Designing a minibinder for a CarD-like/TRCF domain

The target is a CarD-like/TRCF domain from Eubacteriales: MPNVGDYVNYGNQGVCRIDGRQSLKFGSAQPKRDYYILSPVYQKGSRVYVPADNQELLEKMRPVLSPQEIDKAIASVKEEDISWISDRKRRLAKSHEILARRDEHELLQLASCFYLKSRDGKQGLTHTDANILKKAESIIAQEFSFALNLGTEDIGAYIRQKLGLPETIPSDTCGYPSTSGGNLP

Our starting minibinder is: MKKKERYYTIPVKEYPKKNGGGGKPILFTFKIYLDHIPLNSDEDYSYDYEYIKKILTEILKKEFNQ

Backbone model:
């Protein structure tokens, strides 16, 4: 288990610091229970209480990725073929599953797929698909920014550099690959 | 079947002492994760919003007045 003072990724709360553990009664008819107290780094004024005796909720807690793990995750996008799901219903369901799991590897694949589609048609994405891409990018940028000690605005350039892509796409700030089969320096 | 992430979001206001009741409240947002107890959820696990809000208000008062 992580220690007090450690940083973890916790579900849709993002990167959090573990502030401590406190015994509290959260209901007039409920027993007193221990809670981990988390402070989301990017949600100032927020405090998150997670019951310490609920293994399912504790399993959402994972270590923040190291810079080496981030580089590996980015490289995996370069090596994998990511296909657009044409059926809207299946695409939305799969996308929401990936967003809910908040796995950086899957999020990078999702974002790359949607980015490629947005460039392909000149029409851009539907409003719904654009929101999915925006959510995936936000999640990626938060953890990568924290782990690499970079500003969130610099994450796109970092990803492009690791993938060997040109940095100049002035109207687009996304650093994801345009093709999965491309060999990048 | 994946369970949806659930928590109570409880805003709690604390009033700074500095201006003697003329100050604006400071808003804190608490997120208390729901327990998954499907077999007993109807009777034994009531999340009393006002009770929880009272507890959190006392926590903030201690921290804010340090």
């Amino acid at each position: 288990m992580p220690n007090v003072g450690d940083y973890v990724n916790y579900g849709n709360q993002g990167v959090c610091r573990i502030d401590g553990r406190q015994s509290l009664k959260f209901g007039s008819a409920q027993p007193k229970r221990d809670y981990y107290i988390l402070s989301p780094v990017y949600q100032k004024g927020s405090r998150v209480y997670v019951p310490a005796d609920n293994q399912e909720l504790l399993e959402k807690m994972r270590p923040v990725l190291s810079p080496q793990e981030i580089d590996k995750a980015i490289a995996s996008v370069k090596e994998e073929d990511i296909s657009w799901i044409s059926d809207r219903k299946r695409r939305l369901a799969k996308s929401h599953e990936i967003l809910a799991r908040r796995d950086e590897h899957e999020l990078l694949q999702l974002a790359s797929c949607f980015y490629l589609k947005s460039r392909d048609g000149k029409q851009g994405l539907t409003h719904t698909d654009a929101n999915i891409l925006k959510k995936a990018e936000s999640i990626i940028a938060q953890e990568f920014s924290f782990a690499l000690n970079l500003g969130t605005e610099d994450i796109g350039a970092y990803i492009r550099q690791k993938l060997g892509l040109p940095e100049t796409i002035p109207s687009d700030t996304c650093g994801y690959p345009s093709t999965s089969g491309g060999n990048l320096p | 079947m994946k369970k949806k992430e659930r928590y109570y979001t409880i805003p709690v206001k604390e009033y700074p002492k500095k201006n003697g009741g003329g100050g604006k409240p400071i808003l804190f947002t608490f997120k208390i994760y729901l327990d998954h107890i499907p077999l007993n959820s109807d009777e034994d696990y009531s999340y009393d919003y006002e009770y929880i809000k009272k507890i959190l208000t006392e926590i903030l008062k201690k921290e804010f007045n340090q």

Every structure and every change in binding here is a computer's prediction, not an experimental observation.

1. We begin with Y to M at position 45 and L to R at position 56, both in the binder's helix. Under these swaps, predicted binding is worse, and the model cannot place the mutant with confidence. Y45 has no lasting contact with the target, but L56 rests against the target's F26 and Y49. Putting a charge beside those aromatic rings is the likelier problem, though the swaps are not tested separately. The starting design remains the incumbent.

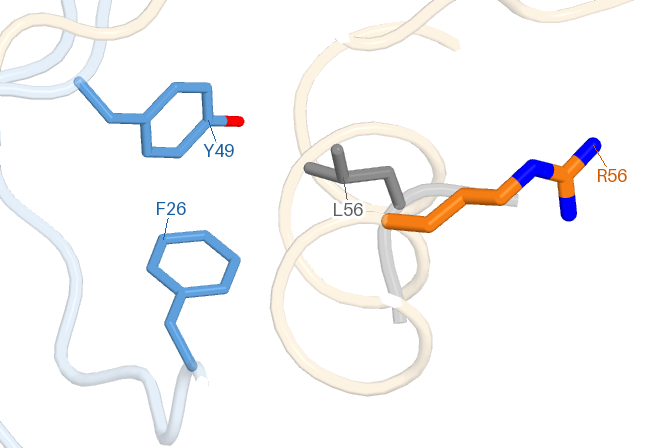
L to R at position 56, overlaid on the earlier pose near F26 and Y49, with the old side chain gray, the new one orange and target residues blue. These views use one predicted model apiece and draw its polar contacts as dashes; the description keeps to bonds found in a majority of the models.

2. Next come I to A at position 32 and L to S at position 56. Due to this pair, the modelled interaction is undermined, and no reliable pose emerges. I32, on the binder's second strand, shares the target's F26 and Y49 with L56. Shrinking both probably strips away the hydrophobic cover for these rings. We keep the incumbent.

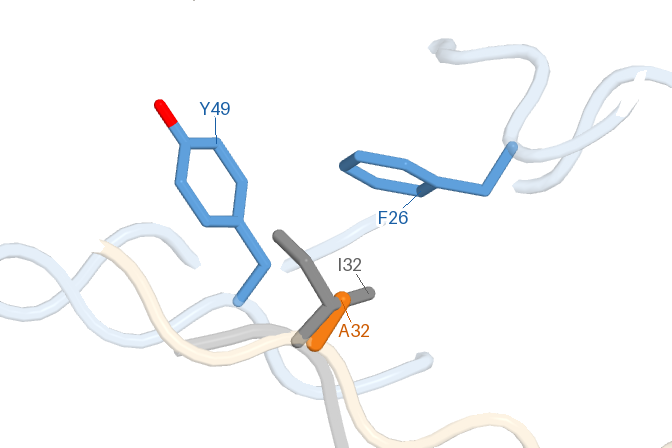
I to A at position 32, with the target's F26 and Y49.

3. Now we try D to T at position 44 and Y to F at position 51, both in the helix. The predicted affinity roughly equals the incumbent's. D44 only grazes the target's Q30, and T44 finds no regular partner. Y51 lies along the target's loop at K25, G27 and S28, whereas F51 just brushes F26. The pose shifts: the binder's second strand picks up the target's S46, Y35 and P51, while contacts with F26 and Y49 thin out. Gains and losses may cancel, and the incumbent stays.

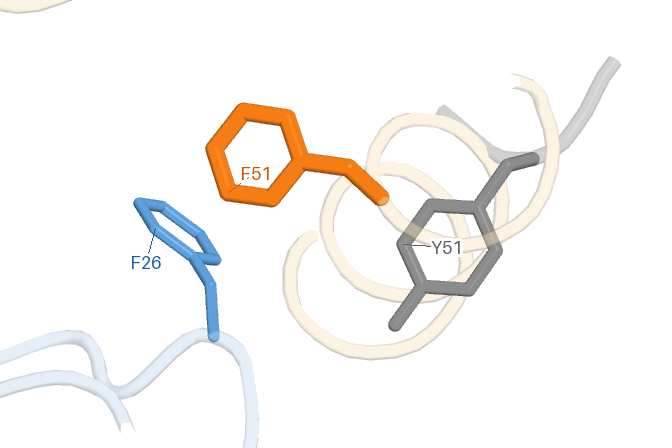
Y to F at position 51 near the target's F26, with the old binder overlaid on the new pose.

4. This mutant carries Y to M at position 47 and L to R at position 60. The pair is unfavorable for predicted binding, and its placement is uncertain. Both original helix residues are marginal: Y47 grazes the target's F26, and L60 its R47. A new arginine might repel the target's arginine, but such faint contacts cannot settle the cause. Neither swap is kept.

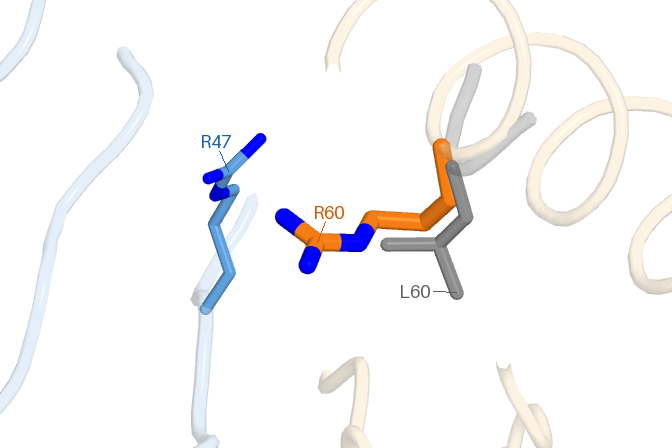
L to R at position 60, with the target's R47.

5. Here is a single swap, Y to S at position 51. Under it, predicted binding is essentially unaffected. Serine gives up the tyrosine's broad contact with the target's K25, G27 and S28, keeping only a light touch on G27. Meanwhile the binder's I55 settles against the target's F26, perhaps compensating. The ring seems dispensable here, but with nothing gained, the incumbent stands.

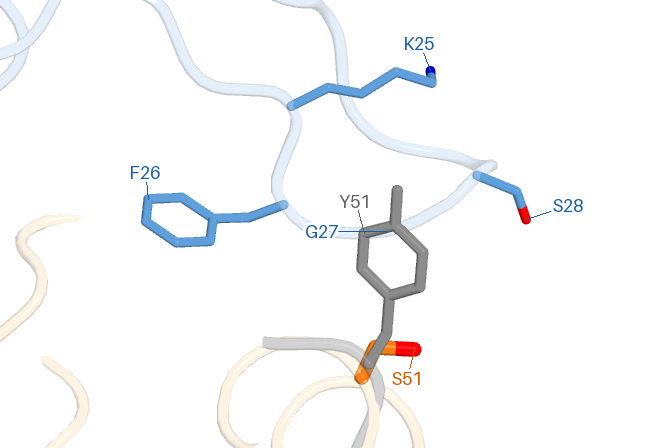
Y to S at position 51, beside target residues K25 through S28.

6. We take L to N at position 56 and E to D at position 63. Due to these swaps, the computed interaction is severely undermined, with no dependable pose. Asparagine brings a polar amide where leucine meets the target's F26 and Y49. Aspartate keeps the charge of E63, but may be too short for its salt bridge to the target's R47. Either could contribute, and both are discarded.

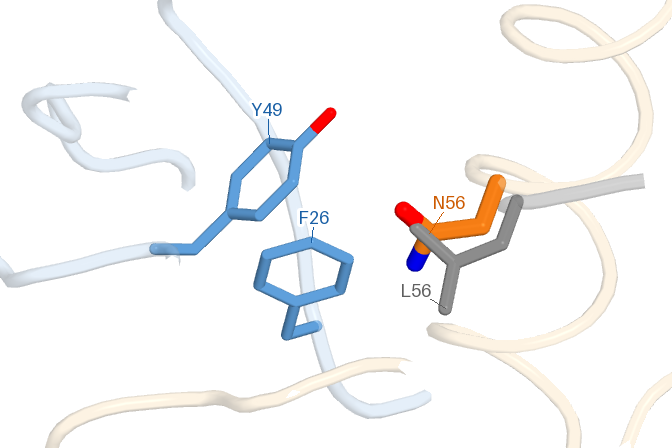
L to N at position 56, overlaid on the earlier pose near the target's F26 and Y49.

7. On the second strand, we make F to N at position 28 and T to A at position 29. The predicted affinity trails the incumbent's by a wide margin, and the model finds no convincing arrangement. F28 lightly touches the target's G45 and R47, and T29 hydrogen-bonds to them, backbone to backbone. Alanine can still form such bonds, but it favors strands less than threonine does, so the pair may destabilize this strand pairing. The incumbent holds.

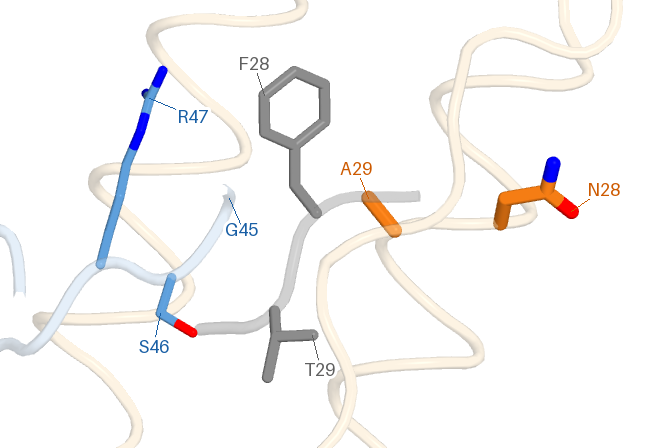
F to N at position 28 and T to A at position 29, overlaid on the earlier pose near the target's G45, S46 and R47.

8. Next is L to A at position 34, in the loop after that strand. This swap is favorable for predicted binding. Leucine only skims the target's L57, and alanine has no persistent contact, so the contacts do not explain the gain. Perhaps a smaller side chain lets the loop settle more easily. This mutant becomes the incumbent.

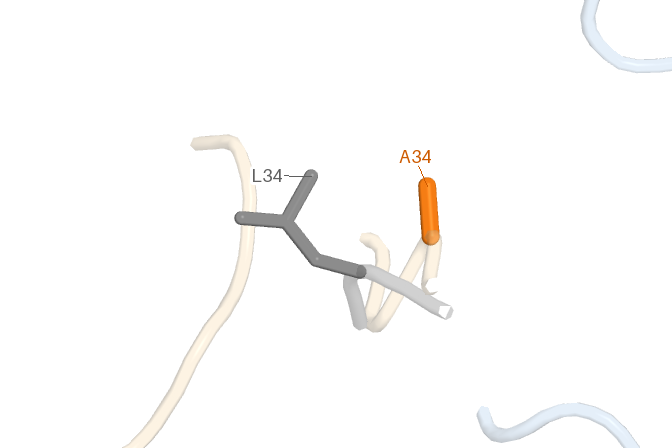
L to A at position 34, with no target residue near enough to draw.

9. We now try F to T at position 28 and D to I at position 35. Under this pair, predicted binding is much worse, and the pose is unresolved. In the incumbent, F28 leans on the target's G45 and R47, which threonine may be too short to cover. D35, although near the target's like-charged D53, makes a salt bridge to its R33 and a hydrogen bond to its N54. Isoleucine's side chain can make neither. We drop both swaps.

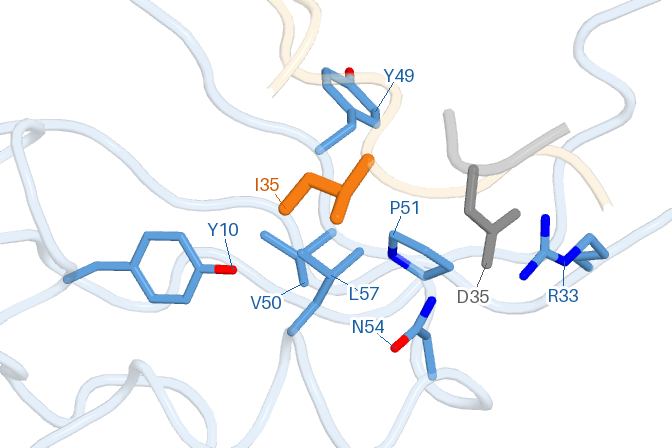
D to I at position 35, overlaid on the earlier pose among target residues including R33 and N54.

10. The next mutant has K to R at position 31, on the second strand, and D to I at position 48, in the helix. Due to these swaps, the modelled interaction is reinforced. R31 retains the backbone bonds to the target's R47 and Y49 and the contact with V48, but loses lysine's hydrogen bonds to Q13 and Q43. I48 gives up aspartate's bonds to the target's S28. The binder's I32 and Y33 now engage the target's Y35, and Y33 reaches P51 while releasing Y10 and its bond to Q13. The binder's E5 also loses a salt bridge to the target's K60. The benefit may lie in this rearrangement, and neither swap can claim it alone. Both enter the new incumbent.

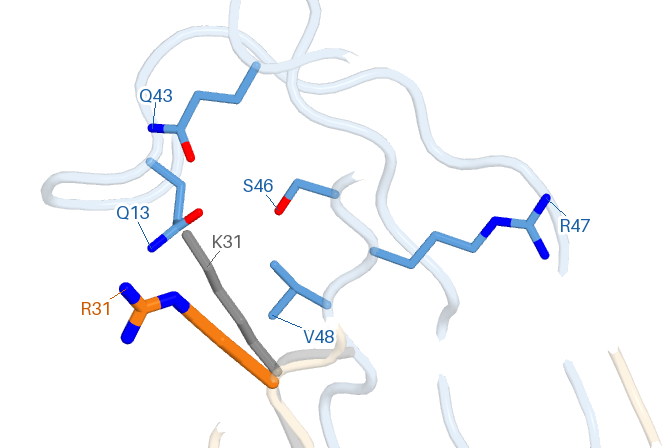
K to R at position 31, with the target's Q13, Q43, S46, R47 and V48.

11. Now we make A to L at position 34 and Y to D at position 47. The predicted affinity falls far behind the incumbent's. A34 sits lightly by the target's R33 and Y35, whereas L34 presses against F26, a contact the binder's H36 loses. The binder's I32 and Y33 let go of the target's Y35, though Y33 gains Y10, V48 and V50. Neither residue at position 47 holds a contact. Bulk at 34 may be unwelcome, as mutant 8 suggests, but the aspartate could share the blame. The incumbent is unchanged.

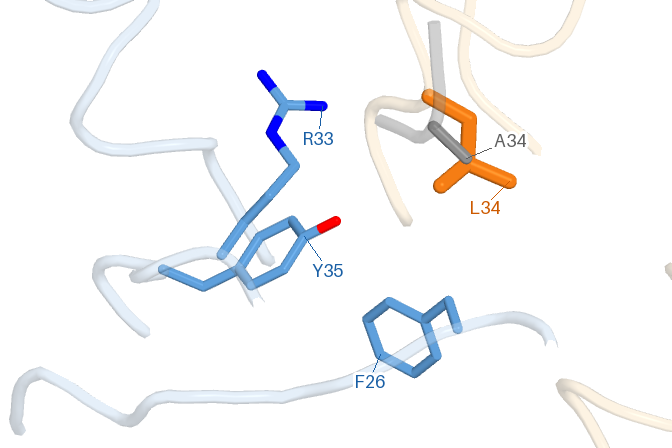
A to L at position 34, with the target's F26, R33 and Y35.

12. We turn to F to I at position 30, on the second strand. This swap is strongly unfavorable for predicted binding, leaving no trustworthy pose. F30 lies against the target's R47 and Y49, and a flat ring suits both an arginine and a tyrosine. Isoleucine is also hydrophobic, so shape or aromatic character probably matters here. F30 stays.

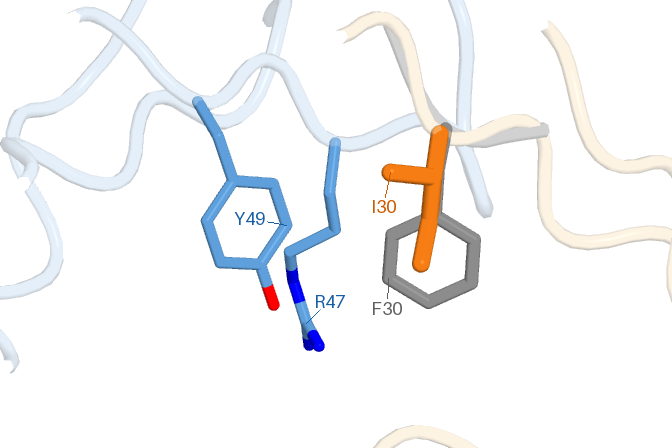
F to I at position 30, with the target's R47 and Y49.

13. In the helix, we try Y to E at position 47 and I to A at position 52. Under these swaps, predicted binding is better. Where tyrosine had no stable partner, E47 hydrogen-bonds to the target's S28, including its backbone. Glutamate's extra length may reach what aspartate missed in mutant 11. A52 keeps isoleucine's contact with the target's F26. Elsewhere, the binder's R6 forms a salt bridge with the target's E56, and R31 bonds to Q43 and S46, while the strand's contacts with Y35 and P51 disappear. The swaps share the credit and advance together as the incumbent.

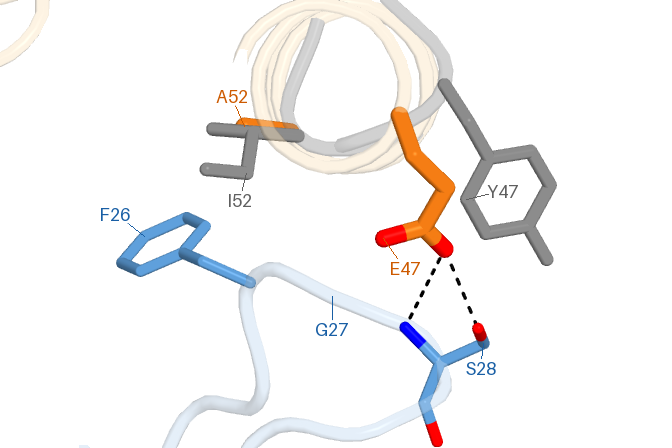
Y to E at position 47 and I to A at position 52, with the target's F26, G27 and S28.

14. Next are Y to F at position 51 and L to Y at position 56. Due to this pair, the computed interaction is badly undermined, and the mutant cannot be placed reliably. Y51 spans the target's K25 through S28, and L56 still meets F26 and Y49. Since F51 was tolerated in mutant 3, albeit in another background, suspicion falls on the bulky tyrosine crowding those rings. We retain the incumbent.

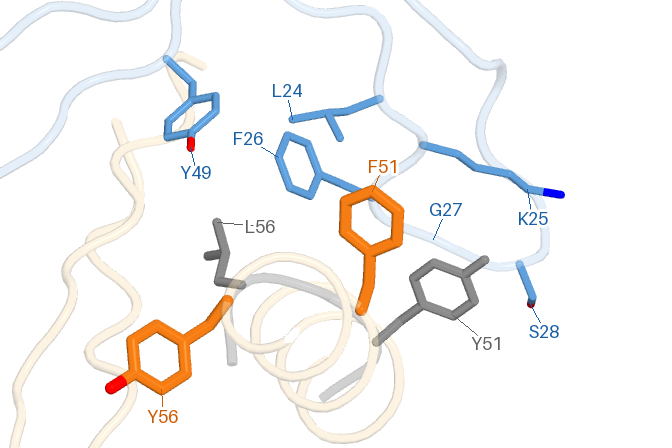
Y to F at position 51 and L to Y at position 56, overlaid on the earlier pose near the target's L24 through S28 and Y49.

15. We come to F to M at position 28. The predicted affinity conferred by this swap exceeds the incumbent's. Methionine preserves the contacts with the target's G45 and R47 and adds S46. A long, flexible, nonpolar chain may follow this stretch better than a rigid ring, or than the short polar residues in mutants 7 and 9. We keep it.

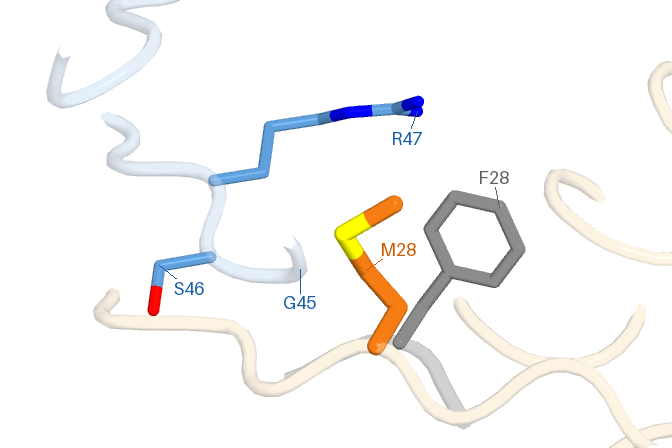
F to M at position 28, with the target's G45, S46 and R47.

That last mutant is the best overall, with a confidently modelled interface and predicted binding far better than at the start. It carries M28, R31, A34, E47, I48 and A52: MKKKERYYTIPVKEYPKKNGGGGKPILMTFRIYADHIPLNSDEDYSEIYEYAKKILTEILKKEFNQ

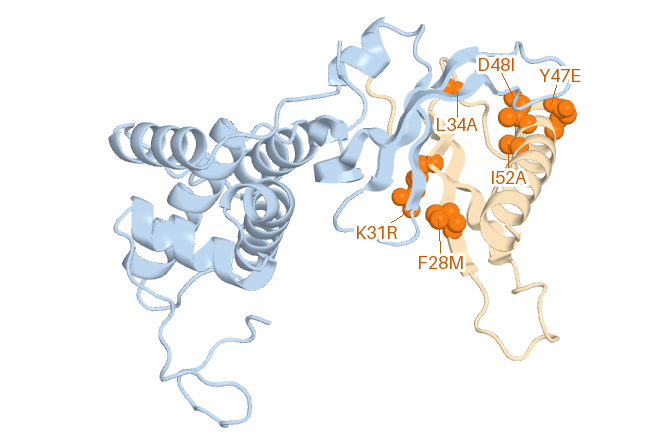
The final complex, with the target pale blue, the binder pale orange and side chains that differ from the start as orange spheres.

So what does this target want? The predictions favor a binder strand whose positions 29, 31 and 33 pair, backbone to backbone, with the target's G45, R47 and Y49. Along it, they favor methionine at 28 and phenylalanine at 30, the two positions there tested alone. The binder's Y33, never swapped, lies against the target's Y10, Q13, V48, V50 and L57. The target's F26 and Y49 appear to want aliphatic cover from I32 and L56, while alanine suffices at 52.

Around that core, the favored design places acids at 35 and 63 opposite the target's R33 and R47, glutamate at 47 by its S28, and arginines at 6 and 31 by its E56 and Q43. Position 34 does better small, and 51 is comparatively forgiving. The predictions argue against isoleucine at 30 and, with less certainty because the swaps came in pairs, against charged, polar or bulky replacements at 56, short polar residues at 28, and loss of the acid at 35.